Q: The target is a Myb/SANT-like domain-containing protein from Dendrobium, possibly one domain of it: MRKQRECGPPTTWDIDSTLLYCDICIGEIELGNRPNTHFNKEGWTNLMNKFNSRTEKSYDRTQLKNKWDQLKKDWKLWKDLLRG

The starting antibody Fv is: VH: QVQLTESGPGLVAPSQSLSITCTVSGFSLSEKSVHWVRQPPGKGLEWLVVIESDGDEYYNSALKSRLSISKDNSKSQVFLKMNSLQTDDTAMYYCARGALLTYWGQGTTLTVSS VL: DIELTQSPATLSVTPGDSVSLSCRASQSVSHNLHWYQQKSHESPRLLIKYISRRASGIPSRFSGSGSGTDFTLSINSVETEDFGMYFCQQNKREPYTFGGGTKLEIK

The two are predicted to dock like this:
Amino acid sequence: MRKQRECGPPTTWDIDSTLLYCDICIGEIELGNRPNTHFNKEGWTNLMNKFNSRTEKSYDRTQLKNKWDQLKKDWKLWKDLLRG
Amino acid sequence: QVQLTESGPGLVAPSQSLSITCTVSGFSLSEKSVHWVRQPPGKGLEWLVVIESDGDEYYNSALKSRLSISKDNSKSQVFLKMNSLQTDDTAMYYCARGALLTYWGQGTTLTVSS
Amino acid sequence: DIELTQSPATLSVTPGDSVSLSCRASQSVSHNLHWYQQKSHESPRLLIKYISRRASGIPSRFSGSGSGTDFTLSINSVETEDFGMYFCQQNKREPYTFGGGTKLEIK
Repeated sequence: MRKQRECGPPTTWDIDSTLLYCDICIGEIELGNRPNTHFNKEGWTNLMNKFNSRTEKSYDRTQLKNKWDQLKKDWKLWKDLLRG
Repeated sequence: QVQLTESGPGLVAPSQSLSITCTVSGFSLSEKSVHWVRQPPGKGLEWLVVIESDGDEYYNSALKSRLSISKDNSKSQVFLKMNSLQTDDTAMYYCARGALLTYWGQGTTLTVSS
Repeated sequence: DIELTQSPATLSVTPGDSVSLSCRASQSVSHNLHWYQQKSHESPRLLIKYISRRASGIPSRFSGSGSGTDFTLSINSVETEDFGMYFCQQNKREPYTFGGGTKLEIK
């Protein structure tokens, strides 16, 4: 069974899915699938397949890209908060 | 609704090969990963292998030379094969779903004995 | 491979006692440390995920803490249904590994 997308509000990510997505993104970076500032086609394909394979979710590429963009903003905010 | 059910031969002689099947329901193998984990009697858990939704396979390095995993998405079945069985391969064999091993089957016992 | 060492091997307690179970990793597992409960003749059950987050349906008397290489599962006021085996597990990298387990038994 597969949830594809929500009508109306943006997808809300739970913390478990977020943590696992971060791990998968780091793995793709280590594999060289983000050579500059963007994941390449192989990177996005692997991100989508691995995320949906490993979690209880079923998200498309757009949802994953939007989350990546949000994580970059959140990481910067989190880093600023931790510097105290 | 999510179910995993293991089935296997029960008793196998040393040096033979094992084939155990995990039959799943309530989800698609084309979308979710399945792991194998074993537990010798009275002992702890040992992770064996995972097959991802796209077919990527990751093995316990200590067992990789004897172990293979495959699946048939249309039959909702995952297969574990192990060659050159020894008596210390006697264990309960479980399949489980997802990176957090959230759903487990009931397990199937394999006894390796002459 | 990342080795997980659990201690003690056995804890004998009376219901109502509070206990702590230790898991130590041979190298950092970041946030990827999880705990499973296994009662006699049952399959393992996910108990705590990502160090400190209780899985669905797990009572609040279970809690987890730690970071990096040192982790603790705490059970506040042990109940009779809590007796069994407890395993830590890491999924930071393959092969995923389990600790050797701690047996929680009635005193």

A: Every complex discussed here is a computed model, and every binding outcome is a prediction rather than a measurement.

Q: Numbering each chain sequentially, what does heavy-chain Ser33Gly do in CDR-H1?

A: Predicted affinity is about the same, so the starting design remains the template. Glycine keeps the backbone hydrogen bonds to target Ser53 but loses the side chain's hydrogen bond and packing there. Heavy-chain Asp54 meanwhile gains a salt bridge to target Lys50. The serine hydroxyl appears dispensable.

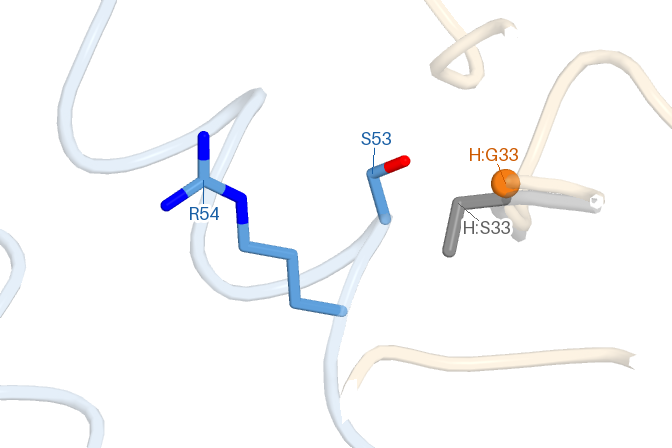
Heavy-chain Ser33Gly is shown near target Ser53 and Arg54, with the old side chain gray, the new one orange and target residues blue. In every panel, a dashed line is a polar contact in that particular model; the text follows the consensus of the predictions, so the two can differ.

Q: What about heavy-chain Gly98Asp, in CDR-H3?

A: It is predicted to weaken binding greatly. The glycine only grazes target Arg54, and the mutant has no reliable modeled placement. Aspartate may crowd the loop or repel target Glu56.

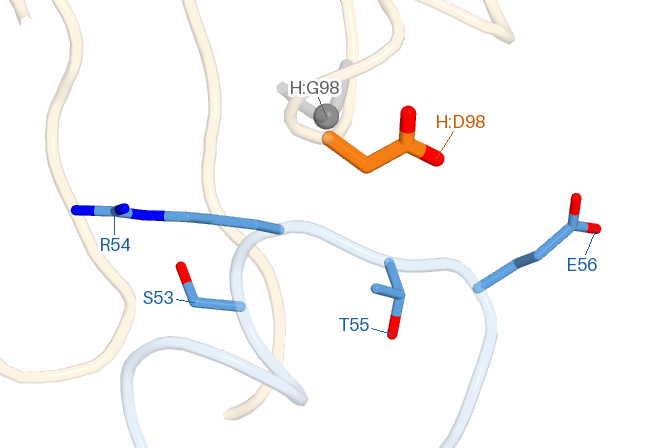
Heavy-chain Gly98Asp is shown with target Ser53, Arg54, Thr55 and Glu56.

Q: How does heavy-chain Ser33Thr fare?

A: Predicted binding is far weaker. Threonine keeps a hydroxyl but adds a methyl branch close to the backbone that hydrogen-bonds to target Ser53. The complex is too uncertain to show new contacts, but since glycine is tolerated, lack of room is a plausible cause.

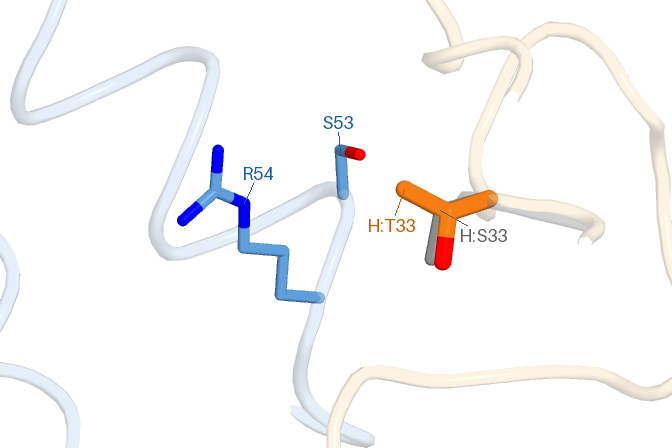
Heavy-chain Ser33Thr appears beside target Ser53 and Arg54.

Q: And heavy-chain Ser33Glu?

A: Predicted affinity decreases sharply. Glutamate could in principle pair with target Arg54, but no dependable arrangement emerges. The close approach to target Ser53 seems to require a very small residue.

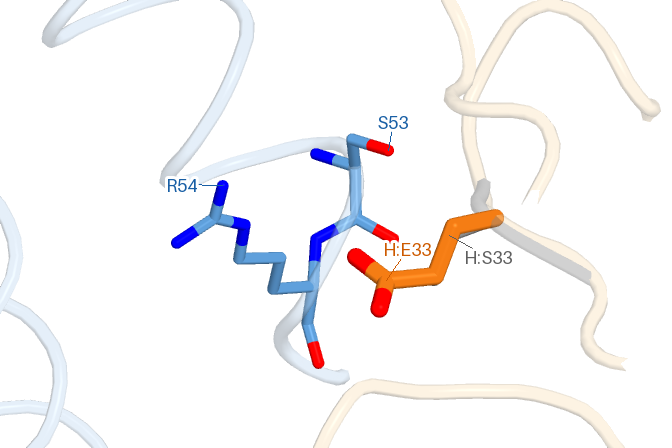
Heavy-chain Ser33Glu is overlaid on the template's pose, near target Ser53 and Arg54.

Q: What happens with heavy-chain Ser33Gln + Tyr103Gly and light-chain Asn32Arg together?

A: This mutant is expected to hurt binding badly. In the template, heavy-chain Tyr103 in CDR-H3 brushes target Glu56, and light-chain Asn32 in CDR-L1 hydrogen-bonds to target Asp23. The new contacts cannot be assigned with confidence. Glutamine would exceed the apparent size limit at heavy-chain position 33, but any of the substitutions could contribute.

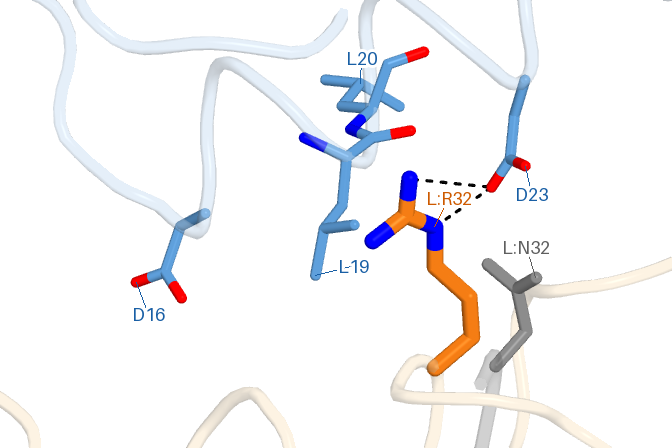
Light-chain Asn32Arg is shown with target Asp16, Leu19, Leu20 and Asp23.

Q: What does heavy-chain Thr102Met do in CDR-H3?

A: Predicted binding hardly changes, and the starting design is still the template. Methionine rests against target Glu56, which threonine only skims. A nonpolar side chain probably gains little from touching a charged residue.

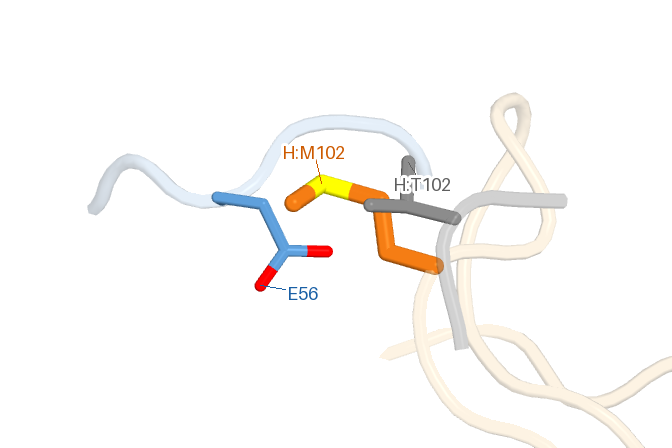
Heavy-chain Thr102Met appears beside target Glu56.

Q: How about heavy-chain Asp54His, in CDR-H2?

A: It is predicted to boost binding greatly, and this mutant becomes the template. Aspartate lies against target Asn49, whereas histidine contacts both Asn49 and Lys50. The ring may cover this helical surface better, and a largely neutral side chain costs less to withdraw from water than a carboxylate. A nearby lysine does not necessarily call for an acidic partner.

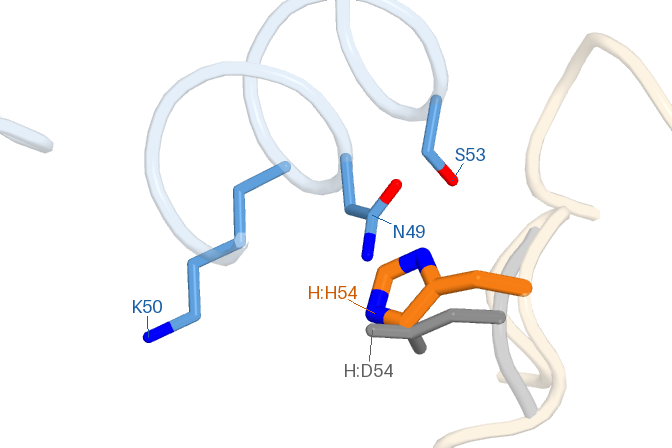
Heavy-chain Asp54His is shown with target Asn49, Lys50 and Ser53.

Q: What comes of light-chain Tyr50Phe, in CDR-L2?

A: Predicted affinity increases, so Phe50 joins the template. The ring keeps its contacts with target Asp16 and Leu19 and now reaches Leu20, although heavy-chain Ala99 loses its own contact with that leucine. Removing the hydroxyl plausibly lets the ring settle into this hydrophobic patch.

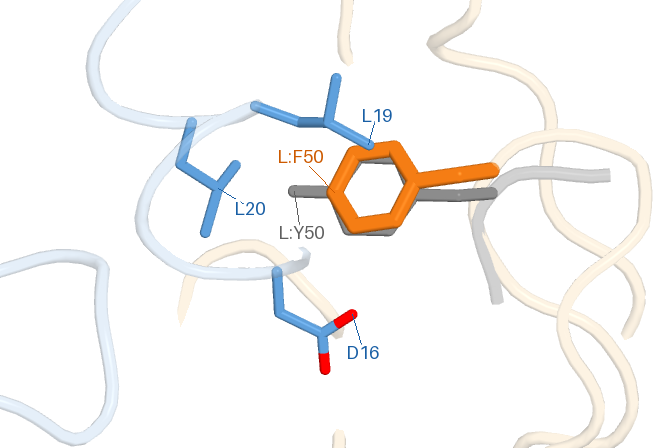
Light-chain Tyr50Phe appears with target Asp16, Leu19 and Leu20.

Q: And light-chain Ser30Thr, in CDR-L1?

A: Predicted affinity is essentially unchanged, and the template keeps serine. Neither residue makes a lasting contact with the target, so the added methyl group seems to have nothing to engage.

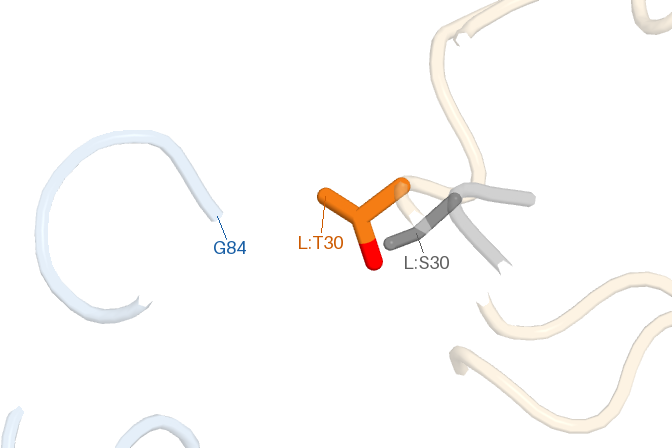
Light-chain Ser30Thr is shown with target Gly84.

Q: How does light-chain Leu33Arg + Phe50Tyr + Lys92Arg fare?

A: The combination is predicted to diminish binding. Restoring tyrosine gives up the ring's contact with target Leu20, which heavy-chain Ala99 regains. Light-chain Arg92 in CDR-L3 only brushes target Ile26 and Glu30, and light-chain position 33 has no steady target contact before or after. Undoing Tyr50Phe probably contributes, and arginine could also disturb CDR-L1, where Leu33 normally points inward.

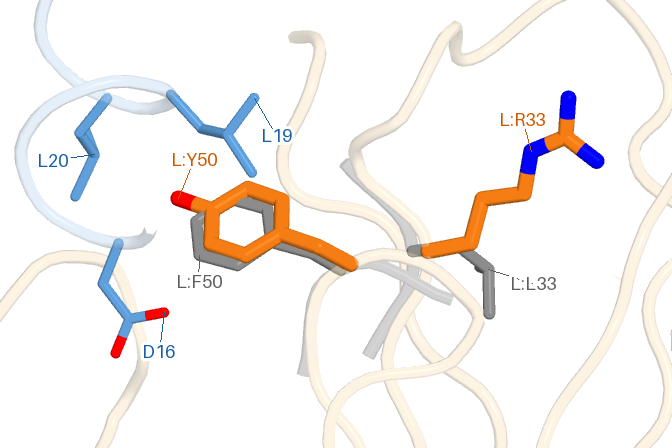
Light-chain Phe50Tyr + Leu33Arg is shown with target Asp16, Leu19 and Leu20.

Q: What about heavy-chain Tyr58Gly with light-chain Phe50Tyr + Arg53Lys?

A: Predicted binding is much weaker. Light-chain Tyr50 again misses target Leu20. Light-chain Lys53 preserves arginine's salt bridge to target Asp16 but not its packing against Ile15. In CDR-H2, glycine removes Tyr58's faint contacts with target Lys50 and Arg54 and may loosen the loop. Heavy-chain Ser33 gains a backbone hydrogen bond to target Ser53, apparently without compensating. No single substitution can be assigned the whole loss.

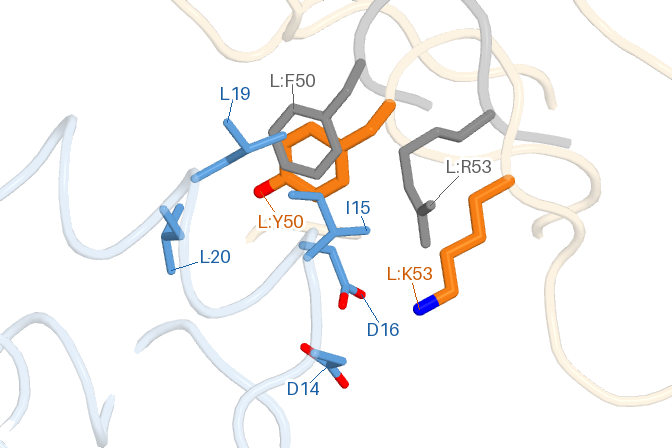
Light-chain Phe50Tyr + Arg53Lys appears near target Ile15, Asp16, Leu19 and Leu20.

Q: What does heavy-chain Gly98Ser do?

A: Predicted affinity decreases, and the template keeps glycine. Serine forms a hydrogen bond to target Glu56 where glycine merely grazes Arg54, so the contacts do not explain the loss. Since aspartate is also disfavored, the loop may depend on glycine's small size or backbone freedom.

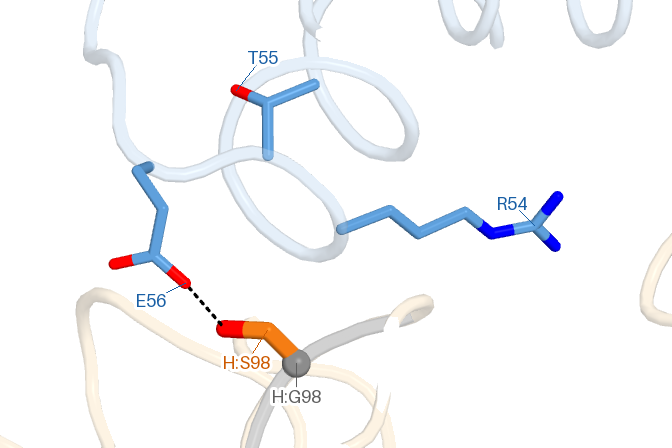
Heavy-chain Gly98Ser is shown with target Arg54, Thr55 and Glu56.

Q: What happens with heavy-chain Ser53Gly and light-chain His31Tyr + Asn32Val?

A: Together they are predicted to strengthen binding, and all enter the template. Light-chain His31 has no steady contact in the preceding template, while tyrosine lies against target Leu19 and hydrogen-bonds to the backbone of Leu19 and Asp23. Light-chain Val32 trades asparagine's hydrogen bond to target Asp23 for packing. Heavy-chain Gly53 keeps its backbone hydrogen bond to target Ser53 but loses the packing there.

Elsewhere, heavy-chain His54 gains a hydrogen bond to the backbone of target Asn49, heavy-chain Ala99 recovers its contact with target Leu20, and light-chain Lys92 forms a salt bridge with target Asp23. This suggests a better fit across both chains, though no substitution can be credited alone.

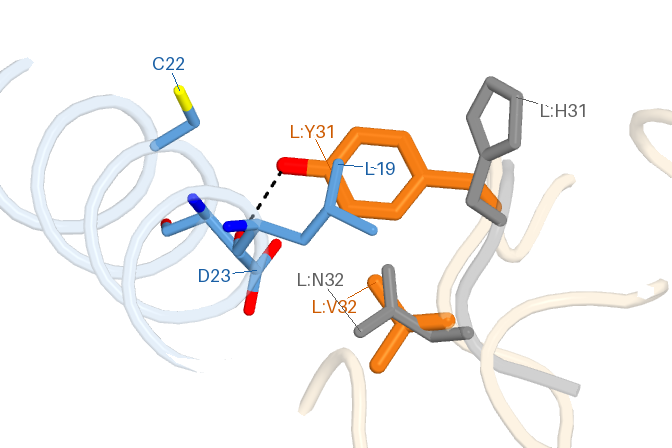
Light-chain His31Tyr + Asn32Val appears with target Leu19, Cys22 and Asp23.

Q: And heavy-chain Glu52Pro + Tyr58Leu + Arg97Tyr?

A: Predicted affinity decreases steeply, and the mutant cannot be placed reliably. In the template, heavy-chain Glu52 hydrogen-bonds to target Ser53 and forms a salt bridge with Arg54, while heavy-chain Arg97 pairs with target Glu56. Heavy-chain Tyr58 makes only glancing contact. Losing the charge pairs is a plausible cause, as is distortion of CDR-H2 by proline, but these effects cannot be separated.

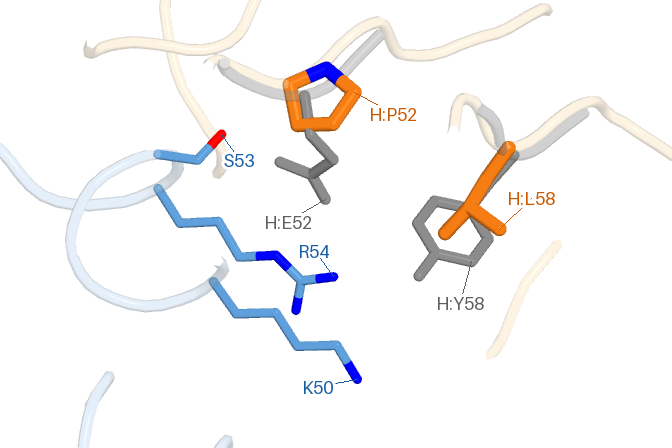
Heavy-chain Glu52Pro + Tyr58Leu is overlaid on the template's pose, near target Lys50, Ser53 and Arg54.

Q: How about heavy-chain Ala99Gln with light-chain Ser30Thr + Lys92Arg?

A: Predicted binding stays about level, so the template stands. In CDR-H3, glutamine preserves alanine's packing against target Leu20 and Arg54 and its backbone hydrogen bond to Arg54. Light-chain Arg92 pairs with target Glu30 in place of lysine's partner Asp23, light-chain Thr30 makes no steady contact, and heavy-chain Leu100 loses touch with target Asp16. Contacts are mostly kept or exchanged, which fits the outcome.

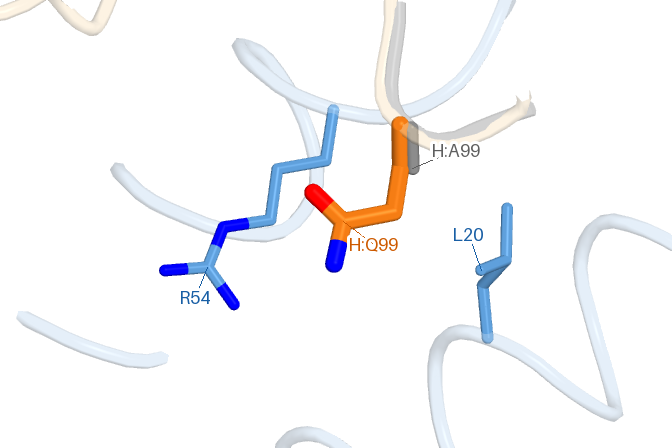
Heavy-chain Ala99Gln is shown with target Leu20 and Arg54.

Q: Which design is best overall?

A: It carries heavy-chain Ser53Gly + Asp54His and light-chain His31Tyr + Asn32Val + Tyr50Phe. Its predicted binding is far stronger than the starting design's, and its interface is modeled with confidence.

Its sequence is: VH: QVQLTESGPGLVAPSQSLSITCTVSGFSLSEKSVHWVRQPPGKGLEWLVVIEGHGDEYYNSALKSRLSISKDNSKSQVFLKMNSLQTDDTAMYYCARGALLTYWGQGTTLTVSS VL: DIELTQSPATLSVTPGDSVSLSCRASQSVSYVLHWYQQKSHESPRLLIKFISRRASGIPSRFSGSGSGTDFTLSINSVETEDFGMYFCQQNKREPYTFGGGTKLEIK

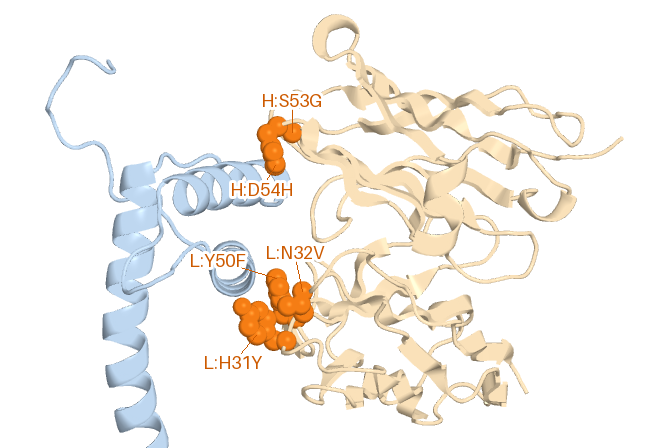
The whole final complex is shown with the target pale blue, the binder pale orange and the side chains that differ from the start as orange spheres.

Q: What does this target want from a binder?

A: Along target Asn49 to Lys57, the predictions favor a close heavy-chain approach. Heavy-chain Lys32, Ser33 and Ala99 hydrogen-bond to the target backbone, and histidine is preferred to aspartate at position 54. Acidic heavy-chain Glu52 and light-chain Glu94 meet target Arg54, while basic heavy-chain Arg97 meets target Glu56.

On the target helix from Ile15 to Glu30, the favored design sets the aromatic light-chain Tyr31 and Phe50 against the patch formed by target Leu19 and Leu20. Basic residues flank them, with light-chain Lys49 and Arg53 at target Asp16, and light-chain Lys92 and Arg93 around target Asp23 and Glu30. No mutant isolates the value of these salt bridges.

The predictions argue against anything larger than serine at heavy-chain position 33, replacing heavy-chain Gly98, or restoring the hydroxyl at light-chain position 50. Less directly, they discourage removing the heavy-chain charge pairs. Where the loops appear tight, they favor a small residue even over an added hydrogen bond.